Designing a minibinder against a PqqD family protein

The target is a PqqD family protein from a Bdellovibrionales bacterium, possibly a single domain of it. Its site combines an exposed strand edge with a neighbouring helical surface rich in nonpolar side chains. Nothing here has been measured: structures and outcomes alike come from computational prediction.

Target sequence: MWKQHKDVVTQENKEGAFLLHMQTGVYFGLDEVGKIIWSQLKNSCNTKDIYEFIASSYNIPIHQAKSDTLEFIQHLQENELIVEEL

Starting binder, 94 residues: MKNKLSFGMIKFRIYFKNGKLYVKDEDTGDFIFTIDYSELKKLDDEKEIKKLANKIAEKIKKYNKLFRYNPFLVKRFKERIKKIKKEEEEKEKQ

Here is the predicted structure of the unmutated complex.
């Protein structure tokens, strides 16, 4: 469903990730959870698989994981960091 | 405050406007760092420009714990600073 934009440069470390959108010139810093979601988007991935993984990994209610994950994905989309794929 | 999963993201830009270089949080509008062109102009070599790039990285790190220091980021900041300096120097010649 979603995939990282080809023009976003990524640098990951143990604690998070740094992104630079080469077309917009905007810098982004992600925390550890944001990095994990971002890593799932290296290949095309649907949002349900992502939030189910997050819910299981962090032992939180699925409805909370869904809400938080979809909000984060919308922020990525609004900043042109990801593109939709069929 | 609930034990909700927190997804932190800092969004910022480095740009030049009205005789100053700014580092700005694009979500809050806070100015993380600024330097006047009169001081920026004095930075003549790679070592001095790299020191400024490192200073910017440290200011962002102190501003927001989500930002992680990375030598690649300092390289990108240095490249951005050099581009700004070149563009402003060309304007002075016109």
């Amino acid at each position: 469903m979603w995939k990282q934009h080809k023009d976003v440069v990524t640098q990951e470390n143990k604690e998070g990730a740094f992104l630079l959108h080469m077309q917009t010139g905007v810098y982004f810093g992600l925390d550890e959870v944001g990095k994990i979601i971002w890593s799932q988007l290296k290949n095309s991935c649907n949002t349900k698989d992502i939030y189910e993984f997050i819910a299981s990994s962090y032992n939180i209610p699925i409805h909370q994981a869904k809400s938080d994950t979809l909000e984060f994905i919308q922020h990525l989309q609004e900043n042109e960091l990801i593109v939709e794929e069929l | 405050m609930k034990n909700k999963l927190s997804f932190g993201m800092i969004k910022f830009r480095i740009y030049f406007k009205n005789g100053k270089l700014y580092v700005k949080d694009e979500d809050t509008g806070d100015f993380i760092f600024t330097i006047d062109y009169s001081e920026l102009k004095k930075l003549d070599d790679e070592k001095e420009i790299k020191k400024l790039a490192n200073k910017i990285a440290e200011k962002i790190k102190k501003y927001n714990k989500l930002f992680r220091y990375n030598p690649f980021l300092v390289k990108r900041f240095k490249e951005r600073i050099k581009k700004i300096k070149k563009e402003e120097e060309e304007k002075e010649k016109q």

At the start, the binder's first strand pairs with the target's backbone at Tyr27 and Gly29. The loop before it lays Leu5 and Phe7 against the target's helices, while a later loop and the third helix cover the sheet around target Phe18. All changes are to the binder, and each trial is compared with the baseline, the best design so far.

Trial 1. With Tyr69→Glu and Asn70→Ala, the modelled interface deteriorates. Originally, Tyr69 only grazes target Asn13 and Asn70 rests on target Gln11; the variant cannot be placed reliably. Such light contacts do little to explain the loss.

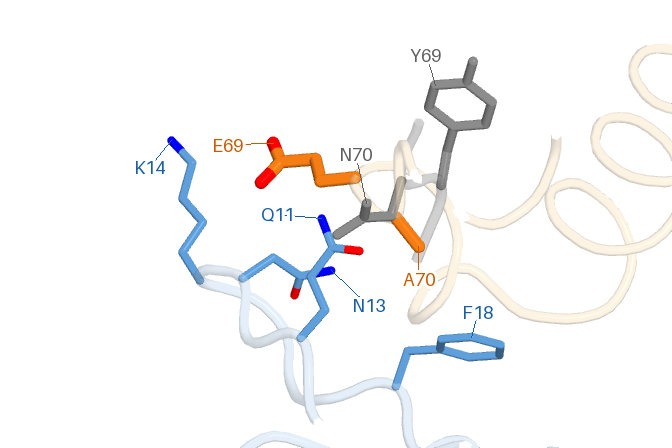
Tyr69→Glu and Asn70→Ala near target Gln11 and Asn13, with old side chains gray, new ones orange and target residues blue. In every panel, a dashed line is a polar contact in that particular model; the text follows the consensus of the predictions, so the two can differ.

Trial 2. Phe7→Val and Arg76→Phe give a poorer predicted binder. In the baseline, loop residue Phe7 fills a largely nonpolar patch of target Val33, Ile37, Asp68, Thr69 and Phe72, and Arg76 lies against target Leu20. No dependable arrangement emerges for the variant, so neither change can be singled out.

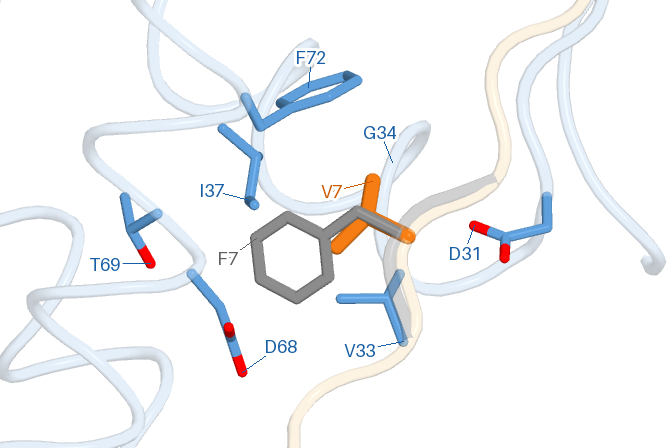
Phe7→Val beside target Val33, Ile37 and Phe72.

Trial 3. The pair Phe7→Leu and Phe77→Trp is predicted to be deleterious. Both stay hydrophobic but alter shape, one at the helical patch, the other where the binder's third helix meets target Tyr27. The placement becomes uncertain, suggesting that hydrophobicity alone is not enough.

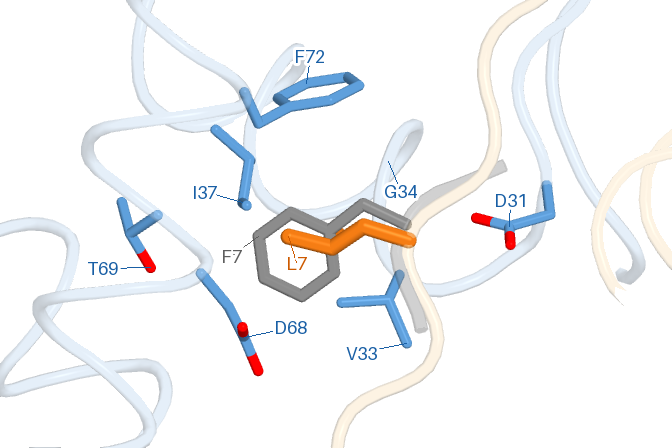
Phe7→Leu with target Val33, Ile37, Thr69 and Phe72.

Trial 4. After Ile10→Leu and Phe72→Ser, the design is far inferior by the score. Ile10 ordinarily pairs backbones with target Gly29 and packs against it, while binder Phe72 covers target Val9 and Gln11. No credible complex results. Leucine favors strands less than isoleucine, and serine offers little packing surface; either could contribute.

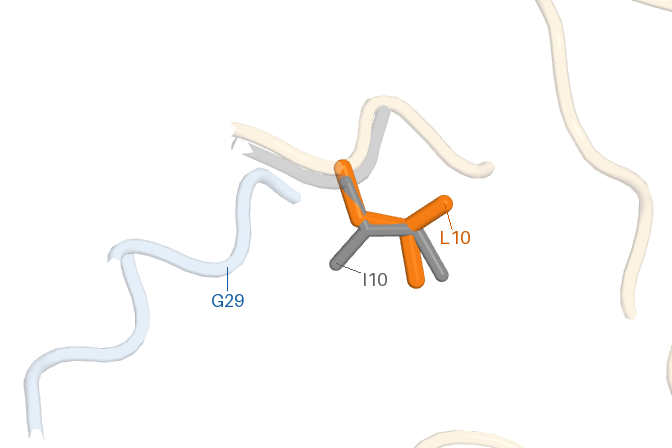
Ile10→Leu next to target Gly29.

Trial 5. The modelled interaction gets weaker with Gly8→Val and Leu73→Tyr. Val8, in the loop, keeps glycine's backbone hydrogen bonds to target Asp31 and adds packing there. Tyr73, however, only brushes target Phe18, where leucine packed, and binder Phe77 leaves target Tyr27. The larger ring may unseat the third helix.

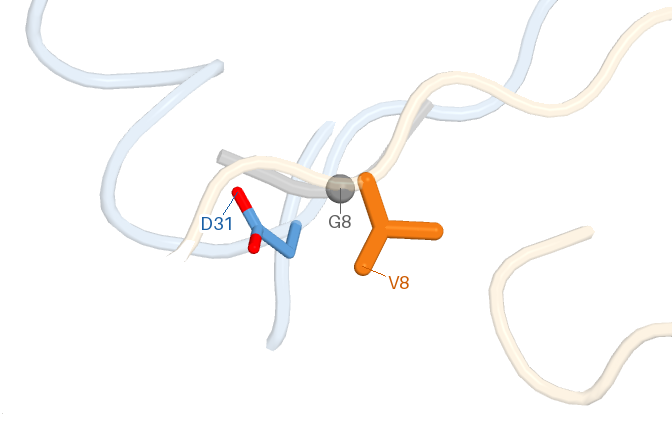
Gly8→Val next to target Asp31.

Trial 6. The modelled interface improves with Glu46→Asp and Leu73→Val. Position 46, in the second helix, has no lasting target contact either way, and Val73 packs on target Phe18 as leucine did. Binder Arg68 trades its salt bridge with target Glu15 for a hydrogen bond to that residue's backbone. A smaller side chain may let the helix settle, but the contacts offer no clear explanation. Both changes enter the baseline.

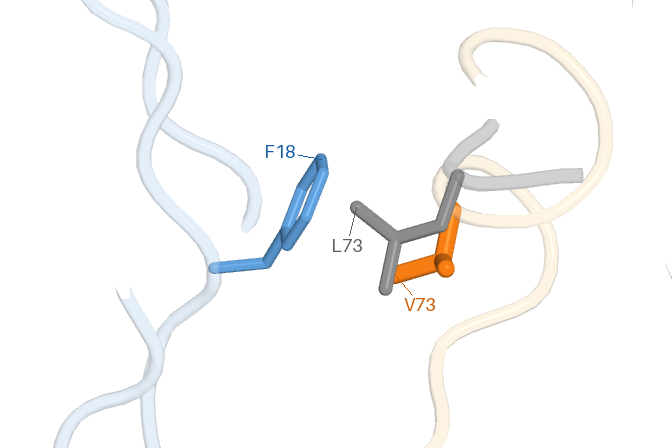
Leu73→Val beside target Phe18.

Trial 7. Leu5→Phe, Phe72→Trp and Arg76→Ala make a much poorer predicted binder. Phe5 extends leucine's packing on target Tyr58 and Ile60 to neighbours including Val33 and Ile54, but lacks its backbone hydrogen bond to target Asp68. Trp72 adds target Phe18 to its Gln11 contact, while Ala76 hardly reaches Phe18, where arginine sits in this baseline. Binder Arg68 also loses its bond to target Glu15. Touching more residues need not mean fitting better.

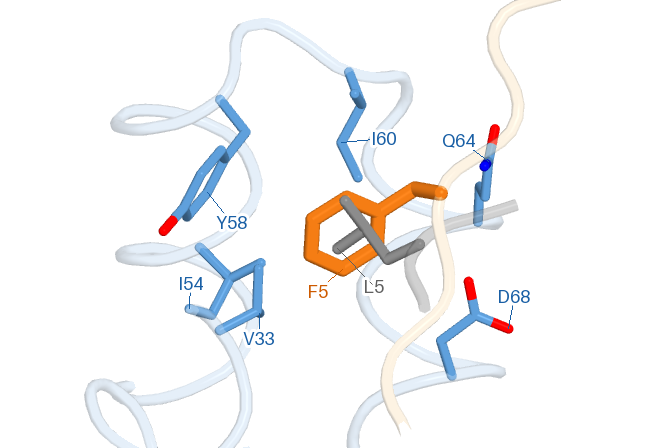
Leu5→Phe among target Val33, Ile54, Tyr58, Ile60 and Asp68.

Trial 8. Together, Ile10→Gln, Asp45→Asn and Asp46→Glu are predicted to be strongly deleterious. The binder no longer finds a convincing position. Only Ile10 had steady target contact, so losing its branched, nonpolar side chain over target Gly29 is the likeliest cause, though indirect effects remain possible.

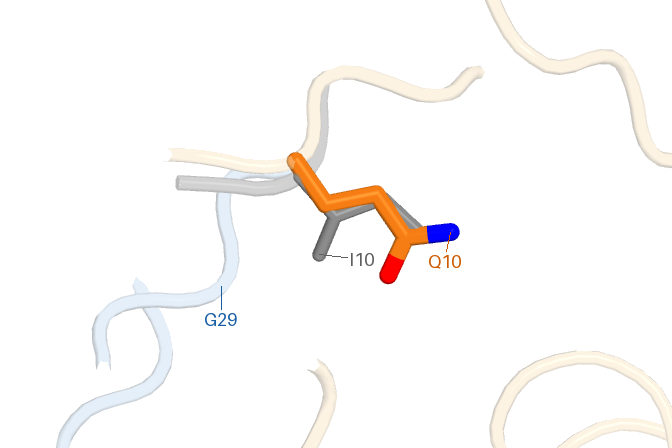
Ile10→Gln next to target Gly29.

Trial 9. With Lys4→Tyr, Phe7→His and Phe77→Ala, the modelled interface deteriorates sharply. Lys4 only skims target Gln64 and Asp68, but Phe7 occupies the helical patch and Phe77 covers target Phe18 and Tyr27. The variant has no trustworthy placement, perhaps because both regions lose nonpolar packing at once.

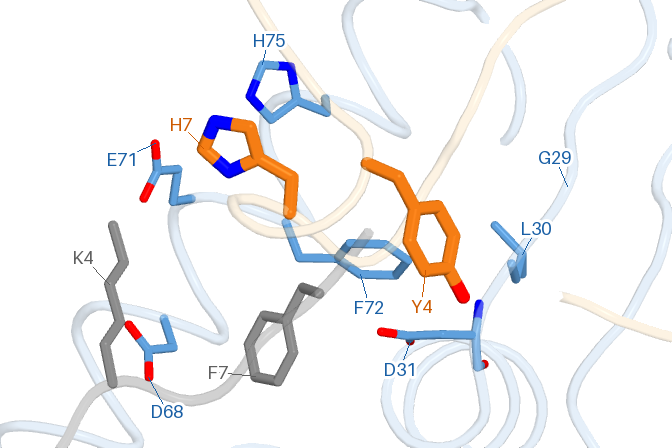
Phe7→His and Lys4→Tyr with target Asp31, Asp68, Glu71 and Phe72.

Trial 10. Leu5→His, Arg76→Phe and Phe77→Ile leave the design inferior by the score. His5 gives up packing on target Tyr58 and Ile60 and scarcely meets Asp68. Phe76 moves from target Phe18 to Leu20, Met22 and Gly25, while Ile77 loses the ring's contacts with target Phe18 and Tyr27. Binder Ile14 gains backbone pairing with target Gly25, apparently too little to compensate.

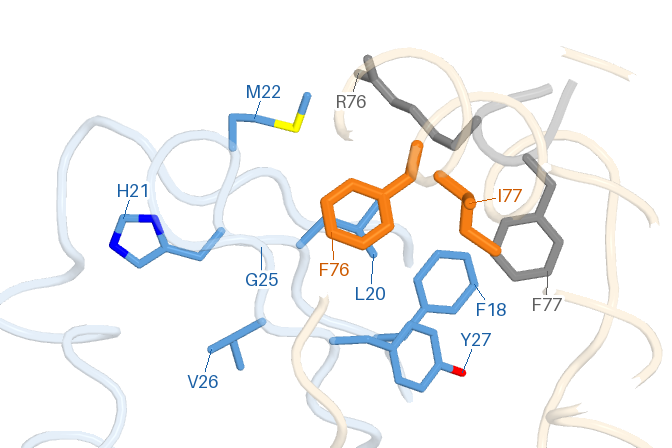
Arg76→Phe and Phe77→Ile near target Phe18, Leu20, Met22 and Tyr27.

Trial 11. For Met9→Trp and Phe12→Met, the modelled interaction gets weaker. On the strand, Trp9 keeps methionine's contacts with target Phe28, Leu30 and His75 and adds Phe72, Leu76 and Asn79. Met12 retains pairing and packing with target Tyr27. Binder Arg68 regains its salt bridge and Leu66 leaves target Asp31. These contacts do not readily account for the decline.

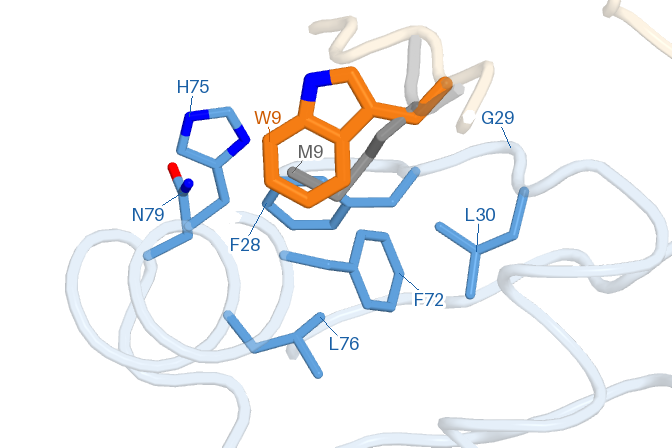
Met9→Trp among target Phe28, Leu30, Phe72, His75 and Leu76.

Trial 12. Arg13→Leu with Phe72→Ile is far inferior by the score. Arg13, on the strand, hydrogen-bonds to the backbone of target Thr24; leucine's side chain cannot, and packs on target Val26 instead. Ile72 still meets target Gln11. The missing polar bond is a plausible cause, although the lost ring may also matter.

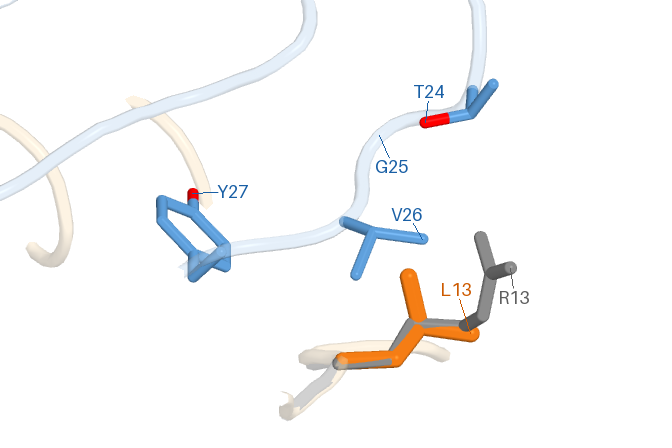
Arg13→Leu near target Thr24 and Val26.

Trial 13. The combination of Leu5→Ile, Ile14→Leu and Asn70→Phe is a poorer predicted binder. Ile5 keeps target Ile60 and gains Val33, but loses Tyr58 and the backbone bond to Asp68. Leu14 still packs on target Tyr27. Phe70 drops asparagine's faint contacts with target Gln11 and Asn13, possibly leaving a nonpolar ring exposed.

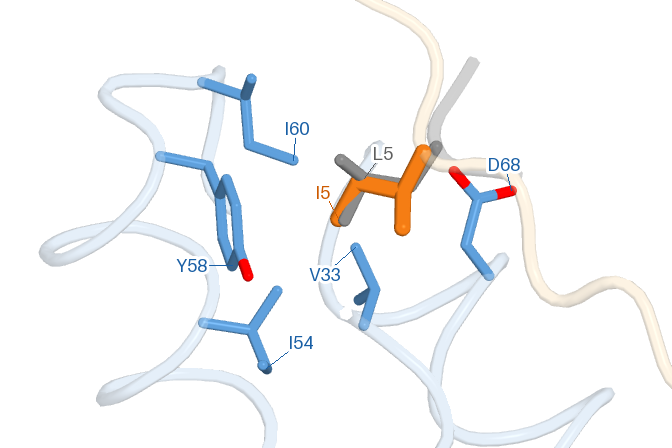
Leu5→Ile among target Val33, Tyr58, Ile60 and Asp68.

Trial 14. Under Leu5→Asn and Met9→Val, the modelled interaction gets much weaker. The prediction settles on no clear complex. Polar asparagine probably suits target Tyr58 and Ile60 badly, and valine may be too short to span target Phe28, Leu30 and His75 as methionine does.

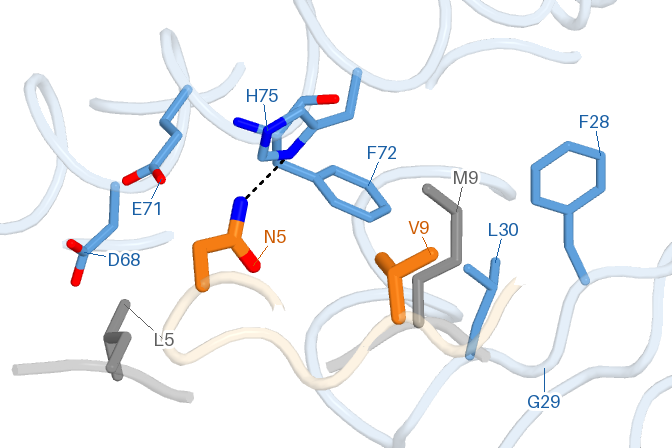
Met9→Val and Leu5→Asn with target Phe28, Leu30, Asp68 and His75.

Trial 15. Asn3→Met, Leu5→Ala and Ile14→Lys are predicted to be highly deleterious. In the baseline, loop residue Asn3 makes a backbone hydrogen bond to target Gln64, Leu5 covers target Tyr58 and Ile60, and Ile14 lies on target Tyr27. The variant's position is unresolved. Shrinking one nonpolar side chain and charging another may loosen both ends of the binding segment.

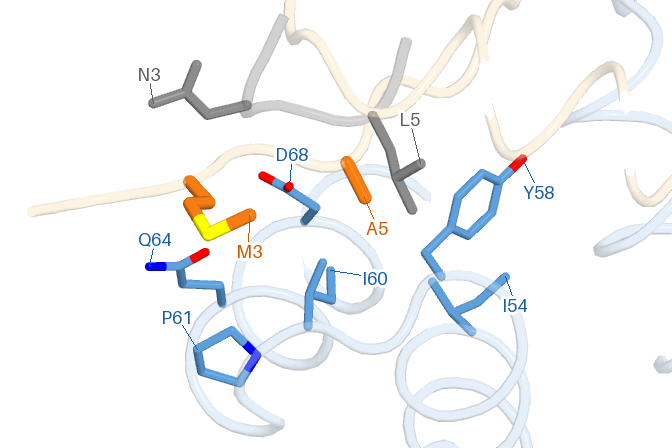
Leu5→Ala and Asn3→Met near target Tyr58, Ile60, Gln64 and Asp68.

Trial 16. With Leu5→Ile, Phe7→Arg and Arg76→Glu, the modelled interface improves greatly. Ile5 packs on target Ile60 and Asp68, without leucine's Tyr58 contact. Arg7 abandons the helical patch and makes a backbone hydrogen bond to target Asp31, as Gly8 loses one. Binder Met9 now reaches target Phe72 and Leu76. Glu76 keeps target Phe18 and adds packing and a hydrogen bond with Tyr27, an attractive but unisolated explanation. All three changes carry forward, so position 7 evidently need not be aromatic.

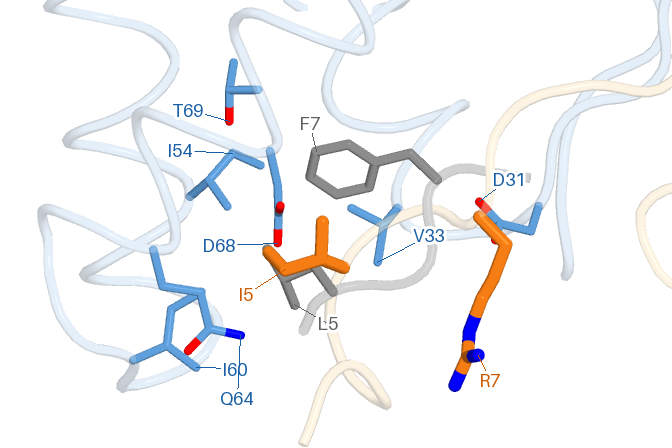
Phe7→Arg and Leu5→Ile near target Asp31, Val33, Ile60 and Asp68.

Trial 17. Arg7→Pro and Leu66→Ile yield a better predicted binder. Pro7 replaces arginine's backbone bond with packing on target Val33, Ile37 and Phe72, and loop position 66 shifts from target Asp31 to nonpolar Leu30. Binder Ile5 recovers target Val33 and Tyr58, and Gly8 pairs backbones with target Asp31. Proline may stiffen the loop while refilling the patch, though the two changes are not separated. Both are kept.

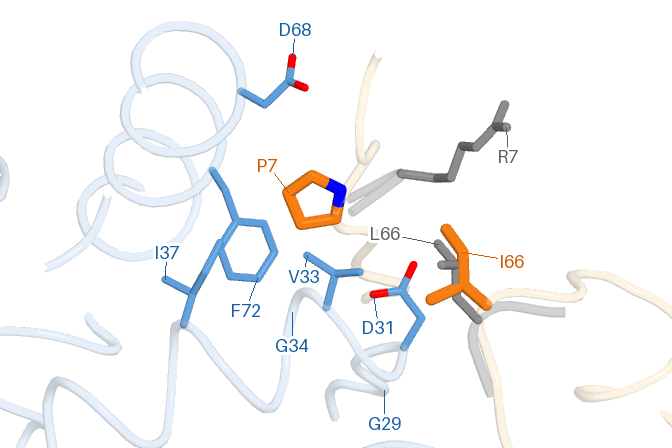
Arg7→Pro and Leu66→Ile with target Asp31, Val33, Ile37 and Phe72.

The design from trial 17 is the best overall, far superior to the start by the score, with a confidently predicted interface. It carries Leu5→Ile, Phe7→Pro, Glu46→Asp, Leu66→Ile, Leu73→Val and Arg76→Glu.

Final sequence: MKNKISPGMIKFRIYFKNGKLYVKDEDTGDFIFTIDYSELKKLDDDKEIKKLANKIAEKIKKYNKIFRYNPFVVKEFKERIKKIKKEEEEKEKQ

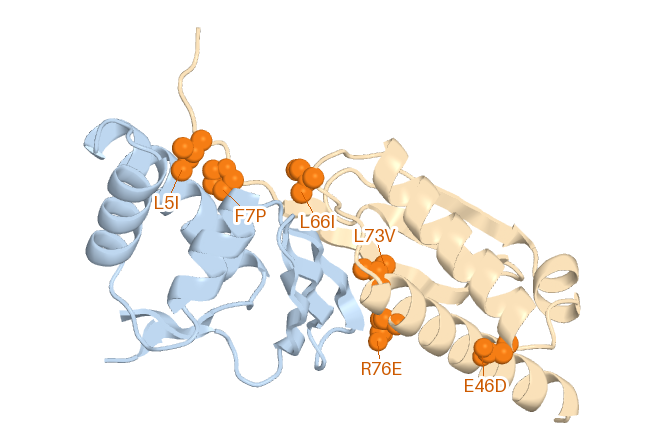
The final complex, with the target pale blue, the binder pale orange and side chains that differ from the start as orange spheres.

What does this target want? Since changes come in groups, single-position preferences are inferences. The predictions favor a binder whose Gly8, Ile10 and Phe12 pair backbones with target Asp31, Gly29 and Tyr27, with Lys11 and Arg13 hydrogen-bonding to target Asn79 and Thr24. Against the helices, they favor nonpolar side chains of moderate size: Ile5 by target Tyr58 and Ile60, compact Pro7 by target Val33 and Ile37, and long, flexible Met9 between target Phe28 and Phe72.

Over the sheet, they favor aromatic Phe67, Phe72 and Phe77 with small Val73 around target Phe18, aliphatic Ile14 and Ile66 on target Tyr27 and Leu30, and a hydrogen-bonding Glu76 facing target Tyr27. They discourage polar or tiny residues at binder position 5, replacing Ile10, Arg13 or the rings at 72 and 77, and adding bulk merely to touch more of the target.